Engineer: What is the target, and where does the binder sit?

Analyst: It is a tail protein from a viral metagenome, possibly just one domain of it. The site is an exposed strand near its N-terminus and the neighbouring sheet face. All structures and outcomes here are unverified predictions from a model, not measurements.

Engineer: The target sequence is MAVVSWDITIGGNVYRGSASYTEHTKQLVAVATGTSDSGLNFGGVTTATVVLVNSDQNISVDINASAETAKSVLANRPLLLTGTAATAIYVTNASGSTANVTFEIWGA

The starting design, a 91-residue minibinder, is NDDDRIQPELRVPLKIPLPNGEELEVDARARIVADDLEEVRQAVRRVMYRLRNLIQEAIEARGYSAEIEVEPDDFEIVNGKIKGASIKVTV

A model of the two together, with the target as the first chain:
């Protein structure tokens, strides 16, 4: 188990925190163009509090079903969500090419 | 073992020029306590991508957009300090 503490100053604003985590899953998934709402495998993580998604094609992702708005993930511009409670993530790829998606999640 | 715990420190200072001539100053520091290098790597990734998210939000709040490249994995630990993990910001 790792413990991390941080102290980040940006333009006079200070962000301090600490976290520990015991659950982490990382995958690389090839998602064919034309795929809609393909669910990602959480492995051993039940609820993700941090989500990182990167893709080599423009894709969109939906987080959970209950109140989700699709989020754009632009090619090679990773999406990081913190302070979330994700139990499912779905990928839609309409880019015209296969998307190689790197998916990482962290939970406690 | 007396040396089971790894306790490296990460520091990422940046000065980001903005289109209006102002400069956004960033100083990120993190202390990590971990059992092995893989745990250090995961902690560094979380901090670096948290930093990316905070920088992106700060730039967008000022009406700009940014391209942010994060290289969290190519680092060494030298005298308890993480060297080589980097972030590049273009506004």
């Amino acid at each position: 188990m790792a413990v991390v503490s941080w102290d980040i100053t940006i333009g006079g604003n200070v962000y301090r925190g600490s976290a520990s985590y015991t659950e982490h899953t990382k995958q690389l998934v090839a998602v064919a163009t034309g795929t809609s709402d393909s669910g990602l495998n959480f492995g051993g993580v039940t609820t993700a509090t941090v989500v990182l998604v990167n893709s080599d094609q423009n894709i969109s992702v939906d987080i959970n079903a209950s109140a989700e708005t699709a989020k754009s993930v632009l090619a090679n511009r990773p999406l990081l969500l913190t302070g979330t409670a994700a139990t499912a993530i779905y990928v839609t790829n309409a880019s015209g090419s296969t998307a190689n998606v790197t998916f990482e999640i962290w939970g406690a | 073992n007396d040396d089971d715990r790894i306790q490296p420190e990460l520091r990422v200072p940046l000065k980001i020029p903005l289109p209006n001539g102002e400069e956004l100053e960033v100083d990120a520091r993190a202390r990590i306590v971990a059992d092995d290098l893989e745990e250090v790597r995961q902690a560094v990734r979380r901090v670096m991508y948290r930093l990316r998210n905070l920088i992106q939000e700060a730039i967008e709040a000022r009406g700009y957009s940014a391209e942010i490249e994060v290289e969290p994995d190519d680092f060494e630990i030298v005298n308890g300090k993480i060297k080589g993990a980097s972030i590049k910001v273009t506004v």

How do they meet?

Analyst: The binder's second strand pairs with target V3 through G11 by backbone hydrogen bonds, while its first helix lies across the sheet. Each design is compared with the parent, the best so far. Mutations always name binder residues.

Engineer: What about R31A+Q42R+R50A?

Analyst: R31 pairs with target S5. In the helix, Q42 touches target Y21 and hydrogen-bonds to H24, and R50 rests on target W6. The design ranks lower, and the model finds no reliable placement for it, so the contacts cannot single out a cause.

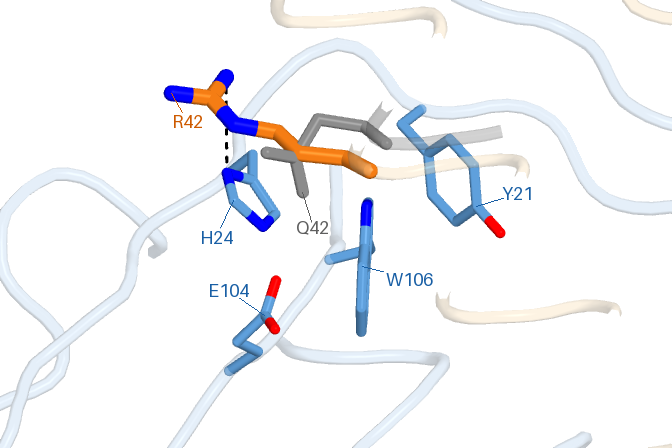
Q42R near target Y21, H24, E104 and W106, with the old side chain gray, the new one orange and target residues blue. Each close-up shows one of several predicted models, with close polar atoms joined by dashes; some don't hold up in repeat predictions, and the text doesn't count them.

Engineer: And E39I+A43S+R50W?

Analyst: E39 contacts target M1, A2 and Y21, the backbone of A43 bonds to Y21, and R50 covers W6. The predicted effect is neutral. I39 keeps A2 and Y21 but loses M1, S43 adds a hydrogen bond to Y21, and W50 spreads over target W6, I8, L80 and T82. Gains and losses may cancel, and the parent stays.

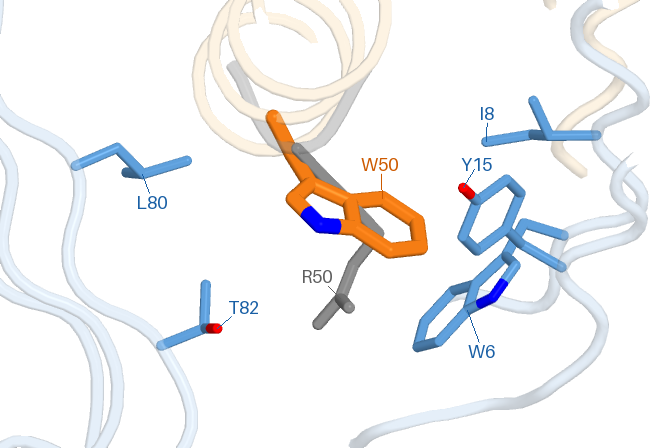
R50W beside target W6, I8, Y15, L80 and T82.

Engineer: How does R31A+Q42R+K81E fare?

Analyst: R31 pairs with target S5, Q42 meets target Y21 and H24, and K81 has no lasting target contact. This design underperforms in silico, with an uncertain binding position. It shares R31A and Q42R with the first design, making both suspects.

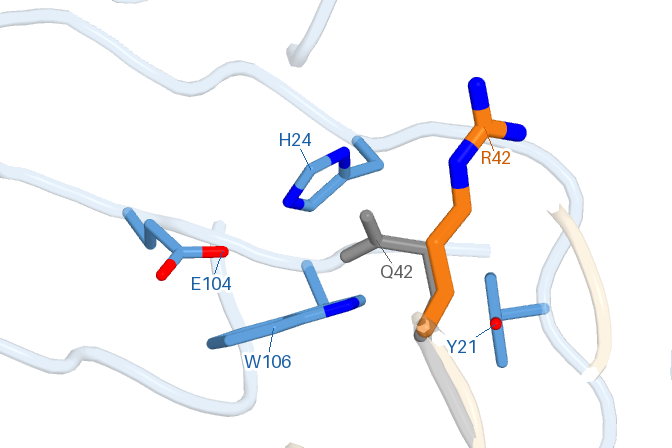
Q42R laid onto the parent's pose, near target Y21, H24, E104 and W106.

Engineer: What does Q42R do alone?

Analyst: It replaces the glutamine lying against target Y21 and H24, and the result is a poorer predicted binder. R42 still touches H24 but loses the hydrogen bond and the Y21 contact. A shorter, neutral amide probably fits here better, and Q42R may account for part of both earlier declines.

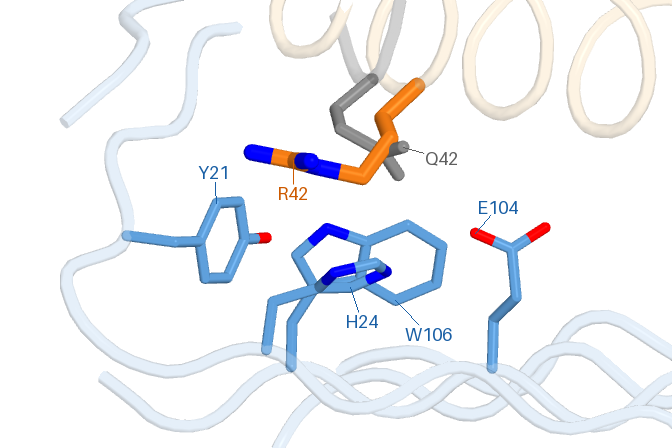
Q42R with target Y21, H24, E104 and W106.

Engineer: Next is D27E+R31A+R52Y.

Analyst: D27 and R31 pair with target T9 and S5, while helix residue R52 sits near target R77, a like charge. The design ranks higher and becomes the parent. Both strand positions keep their backbone bonds, and Y52 lies against target R77 and P78. Trading repulsion for ring packing is a plausible reason, though the three mutations are not separated.

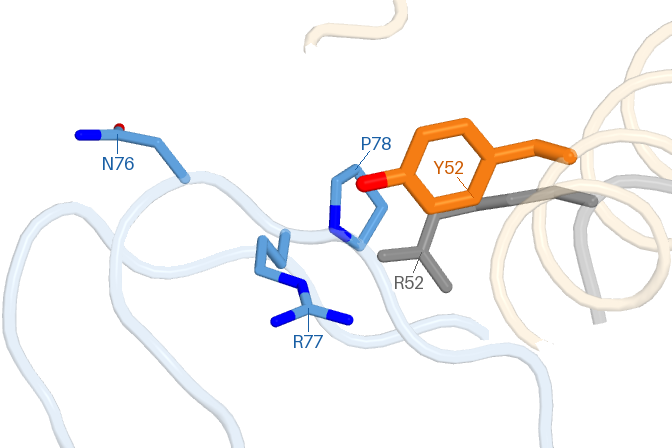
R52Y beside target N76, R77 and P78.

Engineer: From there, A30L+E39R+Y52F?

Analyst: A30 faces target W6, E39 contacts target A2 and Y21, and Y52 meets R77 and P78. The predicted effect is negative. F52 keeps those partners and R39 adds M1, but L30 loses W6 and only grazes S5. Leucine may be too bulky there, although the charge reversal at 39 could also matter.

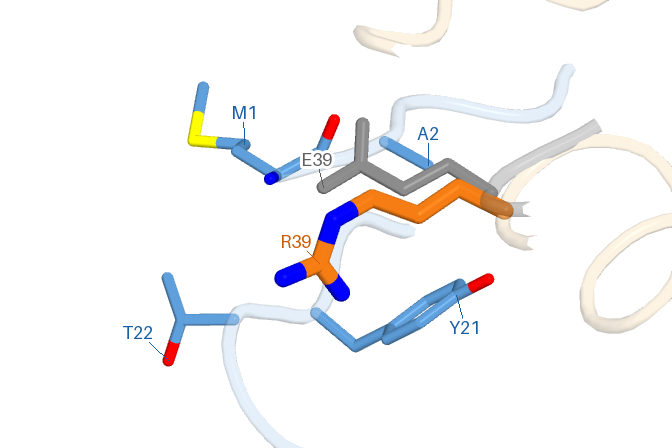
E39R near target M1, A2, Y21 and T22.

Engineer: What about L24I+D36N+N53I?

Analyst: Strand residue L24 touches target I10, and loop residue D36 has no steady partner. Helix residue N53 touches target L79 and bonds to the backbone of P78 and L80. This design outperforms the parent in silico and replaces it. I24 just brushes I10 and G11, N36 remains free of the target, and I53 rests on L80. That nonpolar contact may outweigh the lost hydrogen bonds, but the credit belongs to the set.

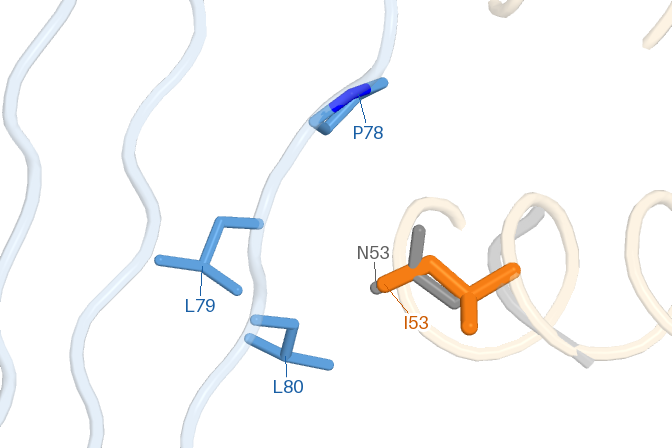
N53I beside target P78, L79 and L80.

Engineer: And A31E+I53G+E71N?

Analyst: A31 pairs with target S5, I53 covers target L80, and E71, on another strand, makes no regular contact. The design ranks far lower. E31 keeps the pairing, but G53 loses L80, and binder residues 39, 42 and 43 lose contacts with target Y21. Glycine removes packing and tends to weaken helices, making it the likeliest cause.

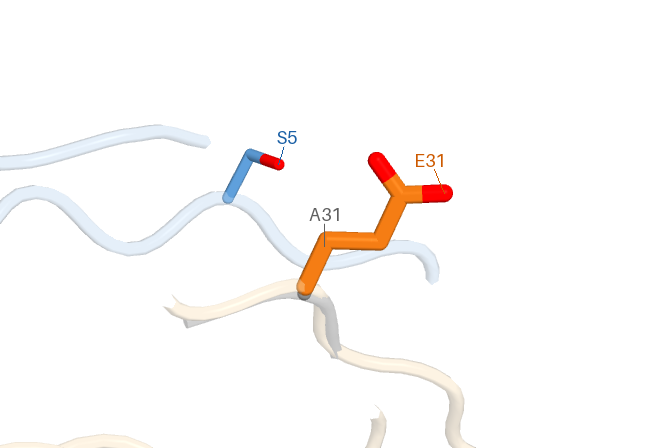
A31E beside target S5.

Engineer: What happens with E39S alone?

Analyst: E39 lies against target A2, and its backbone bonds to Y21. The predicted effect is strongly negative, and no dependable pose emerges. Serine may be too small to cover this end of the site. The charge itself seems less necessary, since an earlier design containing I39 holds level.

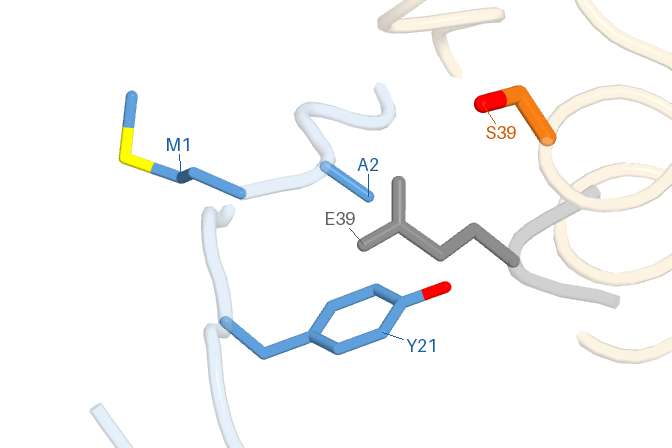
E39S laid onto the parent's pose, near target M1, A2 and Y21.

Engineer: And L54I?

Analyst: L54 sits in the helix against target I8, I10 and Y15. The design ranks about the same, so the parent stays. I54 keeps those partners, while binder L51, I55 and A58 make added contact with I8 or I10. This nonpolar patch apparently accepts either shape.

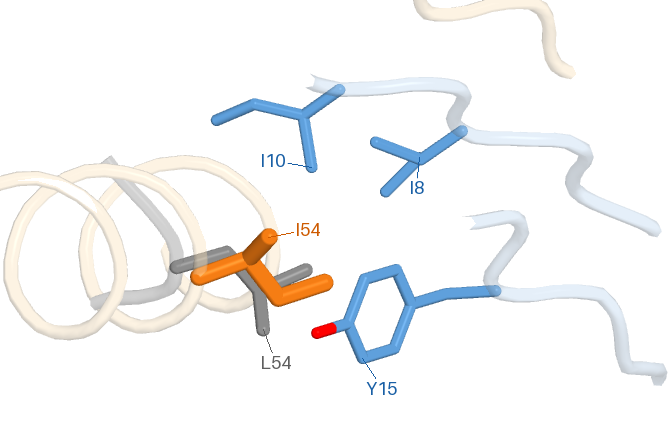
L54I among target I8, I10 and Y15.

Engineer: How about R45Y+Q56L+A58E?

Analyst: R45 forms a salt bridge with target E104, despite lying close to the positive K26. Q56 hydrogen-bonds to target R77, and A58 grazes target I10. This is a much poorer predicted binder, which the model cannot place with confidence. Removing those polar partners and putting a charge beside nonpolar I10 could each contribute.

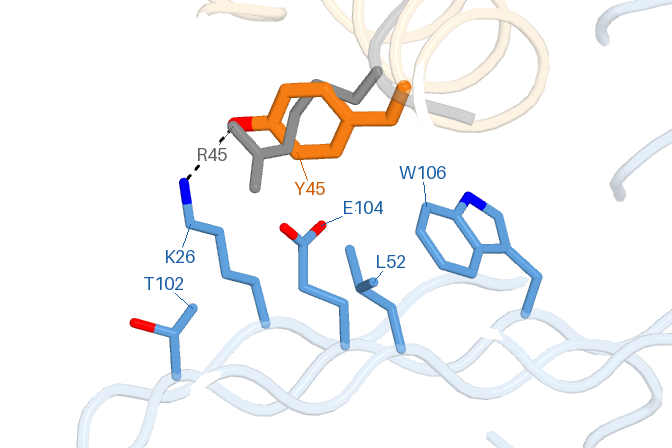
R45Y near target K26, L52, T102, E104 and W106.

Engineer: Next is E27D+R46K+A58I.

Analyst: E27 pairs with target T9, helix residue R46 touches target V50 and W106, and A58 skims I10. The design underperforms badly in silico. Yet D27 keeps the pairing, K46 adds target A19, and I58 reaches I10 and Y15. The contacts do not explain the drop, which shows that touching more is not necessarily better.

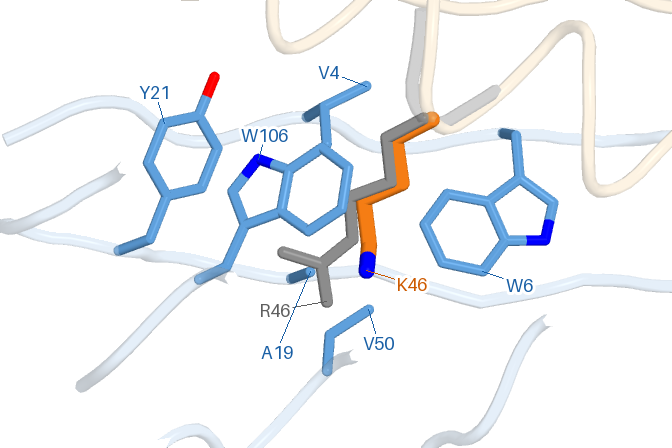
R46K amid target V4, W6, A19, Y21, V50 and W106.

Engineer: And E25D+V33K+L51I?

Analyst: E25 and V33 pair with target G11 and V3 at opposite ends of the strand, and L51 lightly touches target I8 and I10. It ranks much lower. The backbone bonds survive and I51 meets I8, though binder A43 loses target V4. Aspartate and lysine favor strands less than the residues they replace, but that explanation is tentative.

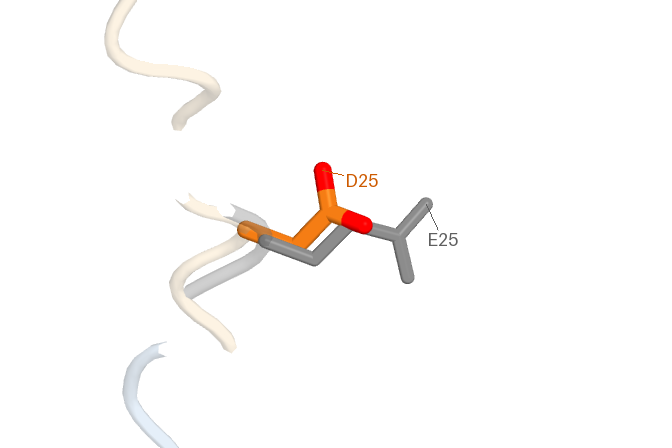
E25D, with no target residue close enough to draw.

Engineer: What does R46H do alone?

Analyst: It replaces the arginine resting on target V50 and W106. The design is a far better predicted binder and becomes the parent. H46 keeps those contacts, adds W6 and Y21, and hydrogen-bonds to Y21, although binder E39 and Q42 give up some nearby interactions. A compact ring that can hydrogen-bond probably suits this aromatic pocket better than a long, charged chain.

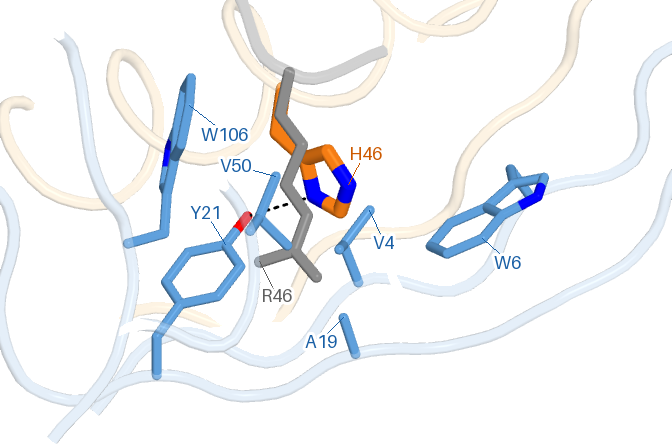
R46H amid target V4, W6, A19, Y21, V50 and W106.

Engineer: What about I32D?

Analyst: I32 sits on the pairing strand, against target V4. The design ranks far lower and has no convincing docked position. Aspartate likely puts a charge into a nonpolar contact while also weakening the strand.

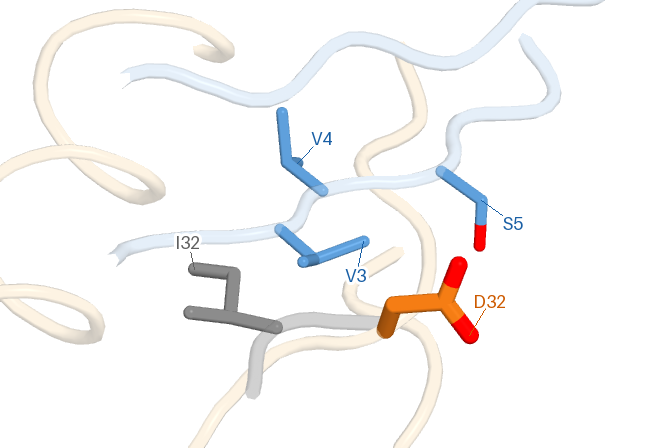
I32D laid onto the parent's pose, beside target V3, V4 and S5.

Engineer: And R5K+Q42R+R50A?

Analyst: Loop residue R5 bonds to the backbone of target M1, Q42 contacts target H24 and W106, and R50 spans target W6, L80 and T82. The predicted effect is negative. K5 loses its bond and A50 retains only W6, while R42 keeps its partners and adds a bond to the T22 backbone. Binder R45 and L54 also lose some packing. Reduced coverage may be responsible, and every design containing Q42R ranks lower.

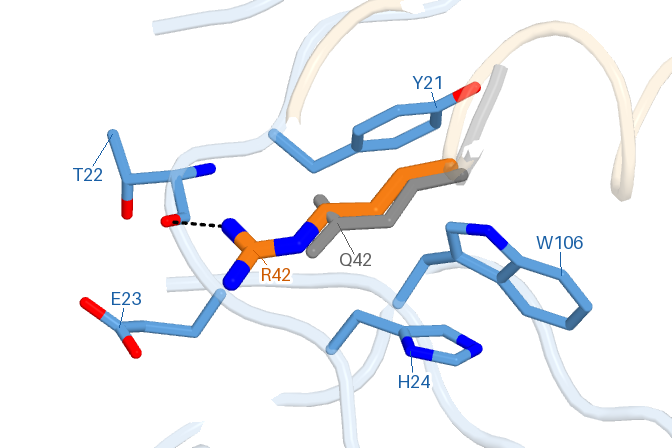
Q42R near target Y21, T22, E23, H24 and W106.

Engineer: Which design is best overall?

Analyst: The one carrying L24I+D27E+R31A+D36N+R46H+R52Y+N53I. It ranks far higher than the start, and its predicted interface is confident. Its sequence is NDDDRIQPELRVPLKIPLPNGEEIEVEARAAIVADNLEEVRQAVRHVMYRLYILIQEAIEARGYSAEIEVEPDDFEIVNGKIKGASIKVTV

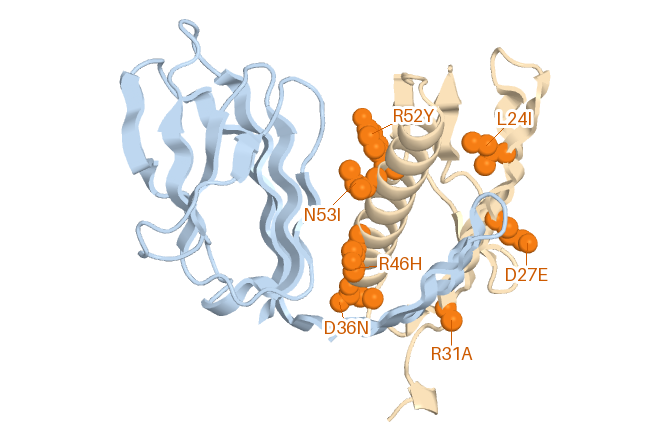
The final complex, with the target pale blue, the binder pale orange and side chains that differ from the start as orange spheres.

Engineer: So what does this target want from a binder?

Analyst: The predictions favor a strand paired with target V3 through G11, using the backbone of binder positions 25, 27, 29, 31 and 33. Between them, nonpolar side chains face target V4, W6, I8 and I10, notably isoleucine at 32 and perhaps a small residue at 30.

On the helix, the clearest preference is histidine at 46, among target W6, Y21, V50 and W106. Glutamine suits 42, position 39 seems to need more bulk than serine, and 54 takes leucine or isoleucine. Evidence from combined mutations favors tyrosine at 52 and isoleucine at 53 by target R77 to L80, a large side chain at 50, and keeping R45 opposite target E104.

The predictions argue against aspartate at 32, serine at 39 and arginine at 42, and less certainly against glycine at 53 or a positive charge facing target R77.